# Substitutions in a minibinder against urease accessory protein UreE

The starting design is a helical minibinder of 76 residues that lays its first helix across strands of its target, urease accessory protein UreE from Hyphomicrobium. All the structures and binding outcomes described here come from computation, and none has been measured.

Target sequence: MLLIDRIVGDRNDPDLHHKLHEYEHRGIAVDTVRVAPSDLDRRRLRVRTEQGEDLAIALSRQERLFDGAILYLTDDKAIVLRAQEQRWLRIVPNTKRDAVELGYLVGNLHWRVRFEDEHILVSLDGPVETYIARIEPMLHDGRVTAEEVQ

Starting design: NDEEEDEDAIEEAEFLLRIAADDDDPDEDLIEMARRVRRDARRLARRSSGRKQQQFRMIARQLRALIIRAERKRAQ

Predicted complex (target, then binder):
């Protein structure tokens, strides 16, 4: 297991961008760890890279994960963080009363939401099934419909 | 503030204890981090009292055991 206790740099910095491009040209491994957007606020997490490296990330309070962060950089290997696209659950209430009840439910669950017209978009940071389970009574009764969108 | 520092230190120690329990081949970086986190826990214990002081002392003992186990694994 590889410990990551600091961010080496940003792949968008010109010098680092060029260096990673040279690594790819030379067949030097440029590995990737994909992190959900909600996990970018974490300073401590255990993740696996696309090439199977097991990472323990433990950053100081002064650092935050971000898309393009270089987590590991040696002459023989690089590991770069990429943020996954934000996943959403679109919930469409049937009536005005259903919309009020849905808004209260979602607020009580402390879900992060955005509003699009009369729809609620719930930010997903885990399996959609756990979110569906919490709104199942309204789904069952036909008071809302829901679909995952990206 | 002191509450945020205490909570951060506890979370860092618990994370480290958790990952080290599953690490069959700990490296020197893990051991060095554990030593640093243990020093912080001992410092925070000295400025604390009551249950919080006991918590930091317990954390420091757990990290000591972690370091000994990790050093033993590396010697094999």
């Amino acid at each position: 297991m590889l410990l990551i206790d600091r961010i080496v740099g940003d792949r968008n910095d010109p010098d680092l961008h060029h260096k990673l491009h040279e690594y790819e040209h030379r067949g030097i491994a440029v590995d990737t760890v994909r992190v959900a957007p909600s996990d970018l606020d974490r300073r401590r997490l255990r993740v696996r890279t696309e090439q199977g490296e097991d990472l323990a990330i433990a950053l100081s309070r002064q650092e935050r994960l971000f898309d393009g962060a270089i987590l590991y950089l040696t002459d023989d290997k690089a590991i770069v963080l990429r943020a996954q696209e934000q996943r959403w659950l679109r919930i469409v209430p049937n009536t005005k009363r259903d919309a009020v009840e849905l808004g209260y439910l979602v607020g009580n669950l402390h879900w992060r939401v955005r509003f699009e017209d009369e729809h609620i978009l719930v930010s997903l940071d885990g399996p959609v099934e756990t979110y569906i389970a919490r709104i199942e009574p309204m789904l069952h009764d036909g008071r809302v419909t829901a679909e995952e969108v990206q | 503030n002191d509450e945020e520092e205490d909570e951060d230190a506890i979370e860092e120690a618990e994370f480290l204890l958790r990952i080290a329990a599953d690490d069959d081949d700990p490296d020197e970086d893990l051991i060095e981090m554990a030593r640093r986190v243990r020093r912080d826990a001992r410092r925070l214990a000295r400025r604390s009292s009551g249950r919080k002081q006991q918590q930091f002392r317990m954390i420091a003992r757990q990290l000591r055991a972690l370091i000994i186990r990790a050093e033993r694994k590396r010697a094999q």

In the binder's first helix, F15 rests against target R44, L45, A56, I57 and A58, while I19 meets target M1 and A56. Binder D8 forms salt bridges with target R43, R44 and R61, E11 pairs with target R44, and E12 leans on the same arginine. In the following loop, binder D22 pairs with target R46 and D23 touches target M1. From the second helix, binder M33 reaches target L3 and A58.

Each mutant is compared with the template, the best design so far.

## E5D

Problem: What does E5D, a shorter acid in the binder's first helix, do?

Solution: The mutant comes out level in the prediction and is not kept. Binder E5 only grazes target R61, whereas the aspartate forms a salt bridge with it. The added charge pair brings no evident benefit.

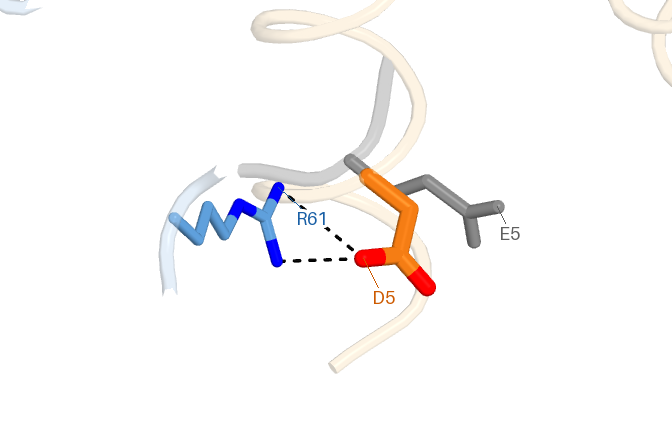
E5D beside target R61, with the old side chain in gray, the new one in orange and the target's residues in blue. Only one of the repeated predictions is pictured each time, with dashes for its possible hydrogen bonds; the discussion ignores those that don't recur across predictions.

## D8E

Problem: How does lengthening a first-helix acid with D8E work out?

Solution: Predicted binding is about the same, so the template stays. The binder takes a different pose, in which E8 lies against target M1 instead of pairing with target R43, R44 and R61. A similar outcome can thus hide a different arrangement.

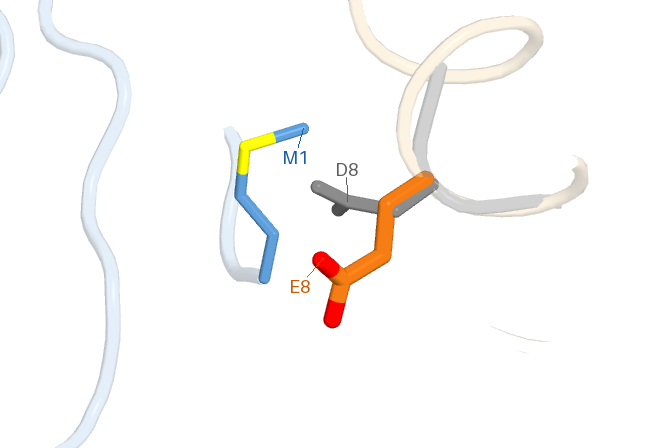
D8E and target M1, with the old binder laid onto the new pose.

## D29N

Problem: What follows when D29N swaps an acid for an amide in the second helix?

Solution: The mutant is predicted to bind far better and becomes the template. Binder D29 hardly reaches target L3, but N29 settles against it. The nearby binder loop also engages: D25 makes a backbone-to-backbone hydrogen bond with target M1, and D27 contacts target L2 and hydrogen-bonds to the backbone of target L3. Removing a charge probably makes it easier to sit close to this hydrophobic N-terminal segment.

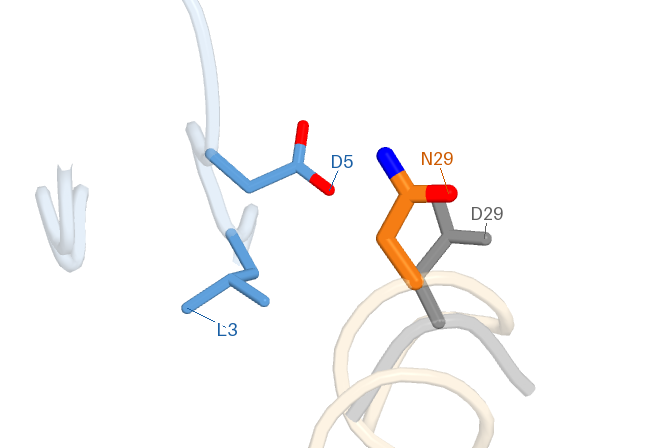
D29N with target L3 and D5.

## M33F

Problem: How does an aromatic ring fare in the second helix, as M33F?

Solution: It is about equal by the score and is not adopted. Binder F33 retains methionine's contacts with target L3 and A58 and adds target D5. However, binder N29 loses its packing against target L3, and D27 its hydrogen bond to that residue's backbone, so gain and loss may cancel.

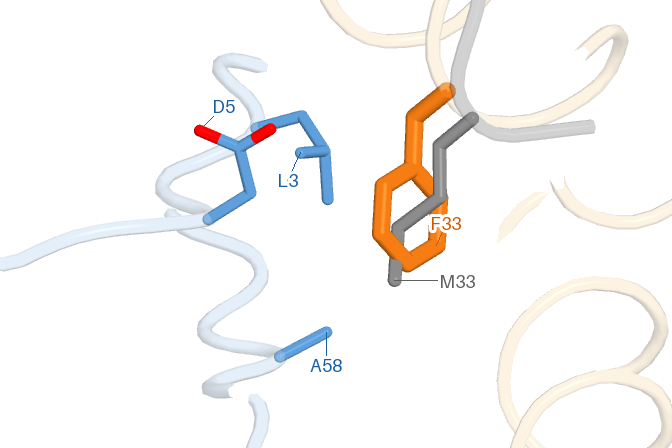
M33F with target L3, D5 and A58.

## L30N

Problem: What is the effect of L30N, a polar substitution in the second helix?

Solution: It is predicted to destabilize the complex greatly, and leucine stays. Both side chains touch target L3, but in the mutant, binder D25 and D27 lose their hold on target M1, L2 and L3. Asparagine is likely a poor partner for the target's leucine, leaving the neighboring loop less well supported.

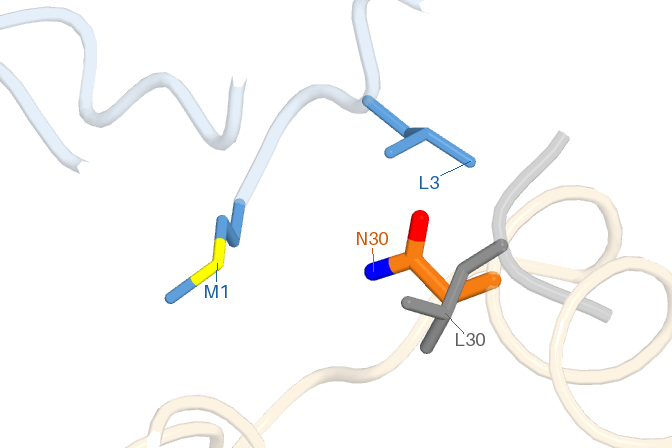
L30N with target M1 and L3.

## M33L

Problem: What happens when M33L puts a branched side chain in the second helix?

Solution: The mutant comes out behind in the prediction and is dropped. Binder L33 still meets target L3 but no longer A58, and binder I19 loses contact with target A56. Reach seems to matter, since methionine and phenylalanine both span target L3 and A58.

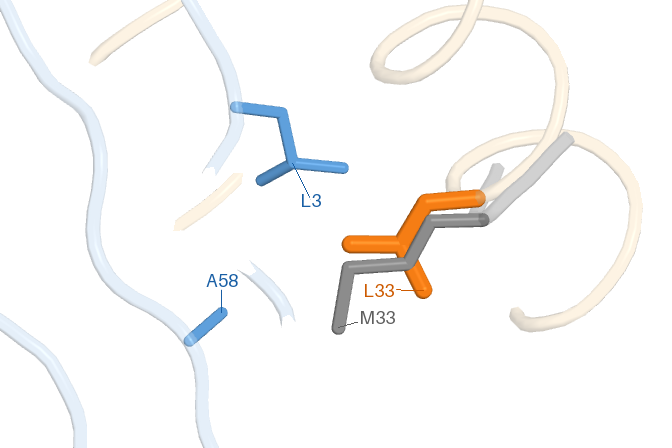
M33L with target L3 and A58.

## E11R

Problem: How does the design respond to E11R, a charge reversal in the first helix?

Solution: It is predicted to bind far worse, so glutamate is retained. Binder E11 forms a salt bridge with target R44, whereas the mutant cannot be placed reliably on the target. Repulsion from the arginine-rich patch is a plausible cause.

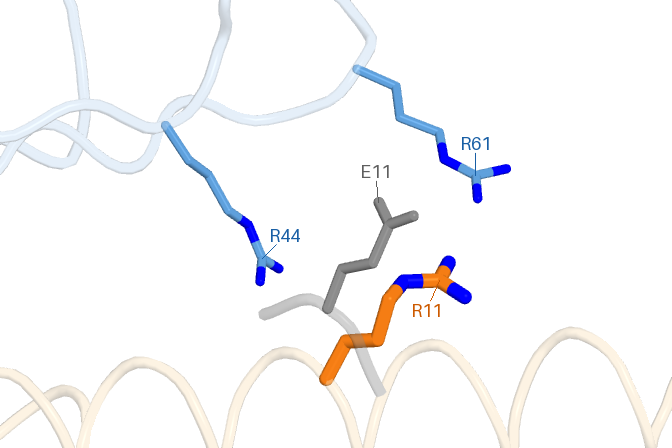
E11R with target R44 and R61.

## L30Y

Problem: What does L30Y, a bulkier residue in the second helix, bring?

Solution: This mutant is inferior by the score and is set aside. Tyrosine contacts target L3 as leucine does, but binder I19 parts from target A56 and binder D27 from target L2. The larger ring may nudge the surrounding interface out of position.

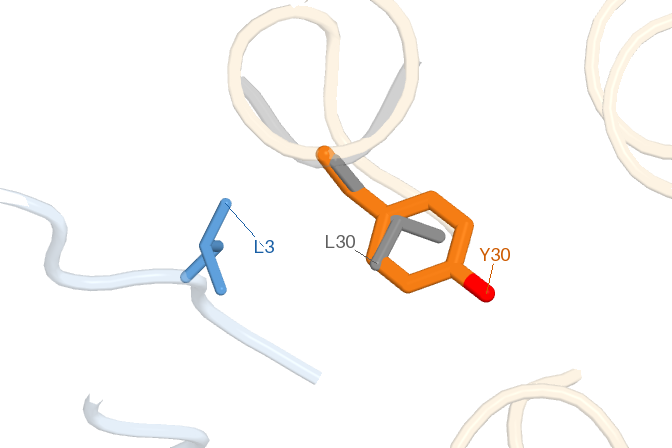
L30Y with target L3.

## F15Q

Problem: What comes of F15Q, which trades a ring for an amide in the first helix?

Solution: The mutant falls far behind in the prediction, and the template stands. Binder F15 covers target R44, L45 and A56 through A58, while the glutamine version has no dependable placement. A flexible polar side chain probably cannot replace the broad nonpolar face that phenylalanine offers these strands.

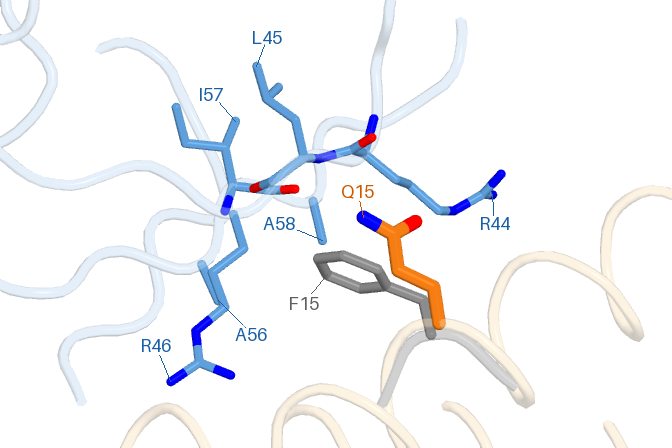
F15Q laid onto the earlier design's pose, with target R44, L45, R46, A56, I57 and A58.

## D23V

Problem: How does D23V, a hydrophobic substitution in the binder's loop, turn out?

Solution: It is predicted to destabilize the complex and is not carried forward. In the template, binder D23 touches target M1 and hydrogen-bonds to its backbone. Valine preserves only the packing, and the links from binder D25 and D27 to target M1, L2 and L3 disappear. The aspartate's hydrogen bond may help hold the whole loop in place.

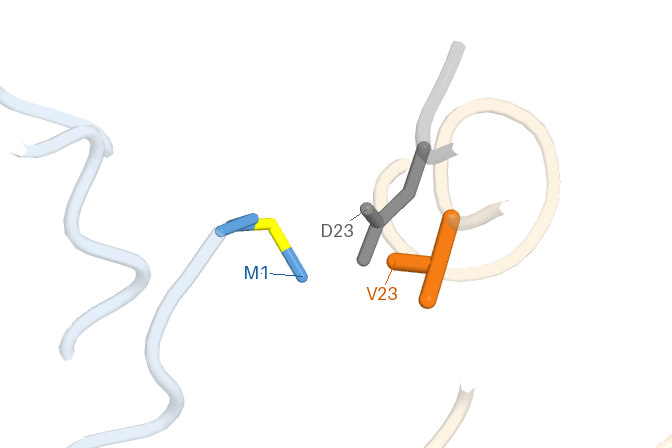
D23V with target M1.

## D27A

Problem: What results from trimming a loop acid to alanine with D27A?

Solution: The mutant is superior by the score and becomes the template, with D29N retained. Binder D27 contacts target L2 and hydrogen-bonds to the backbone of L3, whereas A27 merely brushes target M1. Elsewhere, the salt bridge between binder D8 and target R61, seen in the starting design, returns. The local contacts do not explain the gain, though shedding a charge from an acidic loop may help.

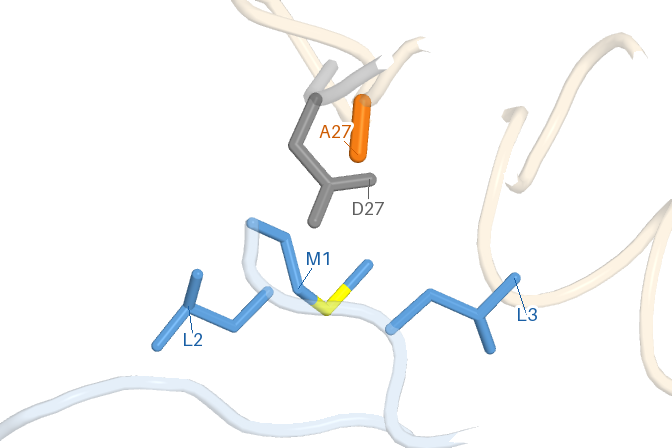
D27A with target M1, L2 and L3.

## E14Q

Problem: Does neutralizing a first-helix acid with E14Q change anything?

Solution: The prediction is essentially unchanged, as is the template. Neither glutamate nor glutamine keeps up a contact with the target, so this charge appears dispensable.

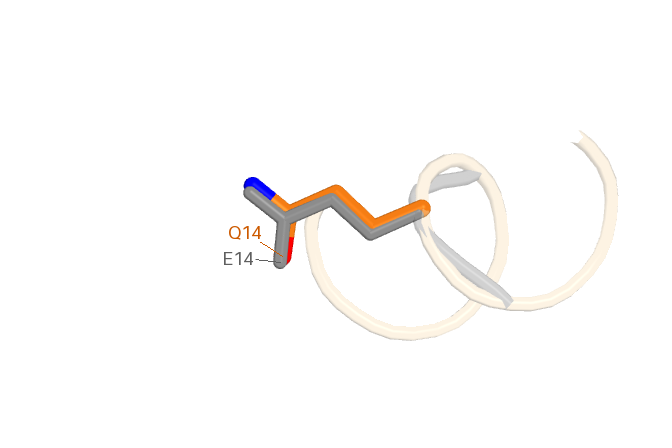
E14Q, with no target residue close enough to be drawn.

## E7D

Problem: What does shortening a first-helix acid with E7D do?

Solution: The mutant is predicted to bind about as well and is not kept. Binder position 7 has no consistent partner on the target with either acid, which probably makes its length unimportant.

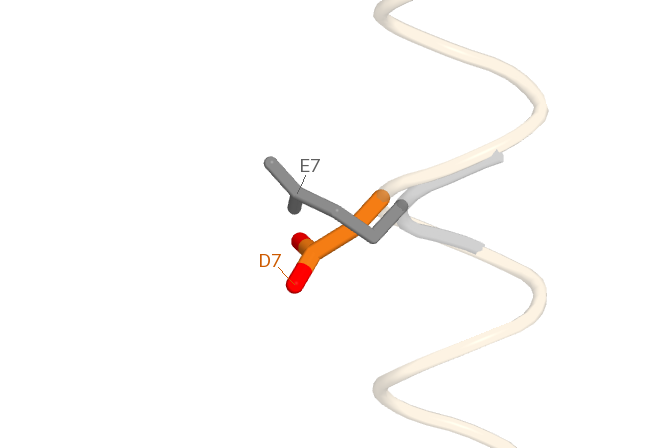
E7D, with no target residue near enough to show.

## D24E

Problem: How does a longer acid in the loop, D24E, compare?

Solution: It roughly ties by the score, and aspartate stays. Unlike its neighbors D23 and D25, binder residue 24 makes no lasting contact with the target in either form.

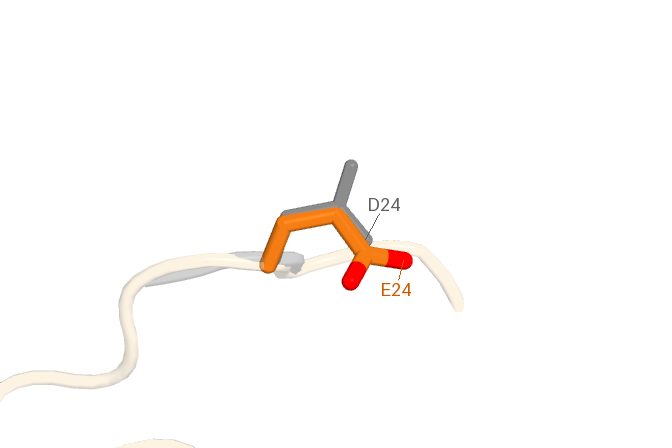
D24E, with no target residue within drawing distance.

## I59L

Problem: What is the effect of I59L, which moves a side-chain branch in the third helix?

Solution: The predicted stability of the complex is much the same, and the substitution is not adopted. Neither isoleucine nor leucine steadily engages the target from here.

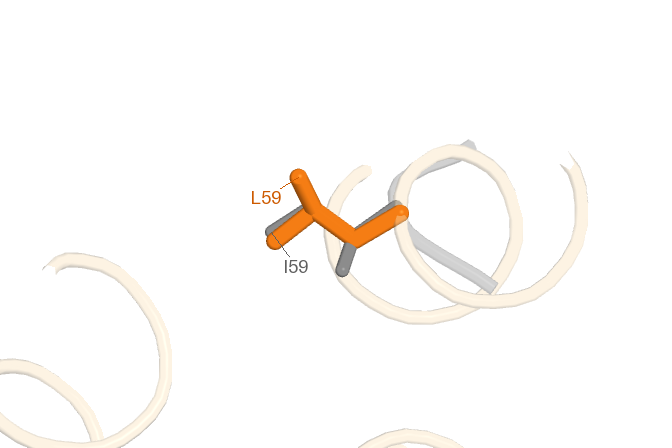
I59L, with no target residue close enough to appear.

## L30M

Problem: How does L30M, a flexible nonpolar substitution in the second helix, fare?

Solution: It comes out even in the prediction, so the template keeps leucine. Both residues lie against target L3. Set beside asparagine and tyrosine, this suggests that binder position 30 suits a nonpolar side chain of moderate size.

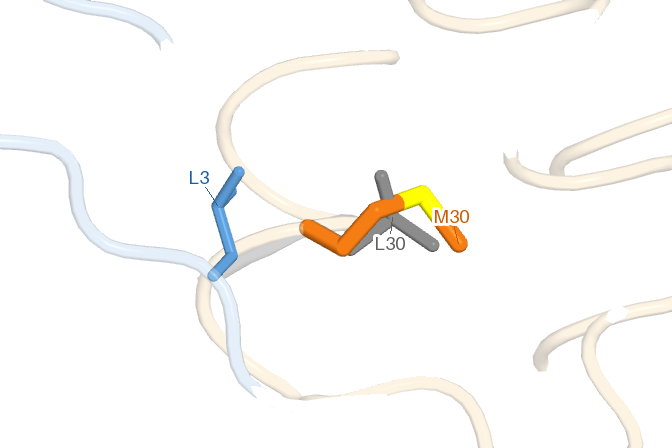
L30M with target L3.

## The design with D29N and D27A

The best design carries D29N and D27A. It is predicted to bind far better than the starting design, and its interface is modelled with confidence.

Final design: NDEEEDEDAIEEAEFLLRIAADDDDPAENLIEMARRVRRDARRLARRSSGRKQQQFRMIARQLRALIIRAERKRAQ

Binder N29 now rests against target L3 and hydrogen-bonds both to that residue's backbone and to target D5. Binder D23 and D25 hold the backbone of target M1, and the first helix has its original salt bridges.

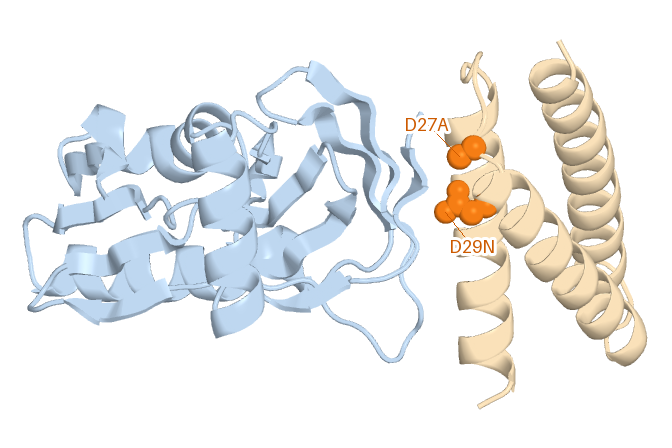
The whole final complex, with the target in pale blue, the binder in pale orange and the side chains that differ from the start as orange spheres.

## What this target wants from a binder

The predictions favor a large nonpolar side chain, here binder F15, on the target's strands, with acids facing the nearby arginines. Binder E11 pairs with target R44, D8 with R43, R44 and R61, and D22 with R46, although no mutant tests D22.

Along the target's N-terminal segment, they favor a hydrogen-bonding aspartate at binder position 23, a small neutral alanine at 27 and a neutral amide at 29. Binder position 30 does best with leucine or methionine, and position 33 with methionine or phenylalanine, which reach both target L3 and A58.

On the binder, the predictions argue against a positive charge at 11, polar replacements at 15 or 30, valine at 23, aspartate at 27 or 29, tyrosine at 30 and leucine at 33. Conservative substitutions at positions 7, 14, 24 and 59, which lack stable target contacts, make little predicted difference.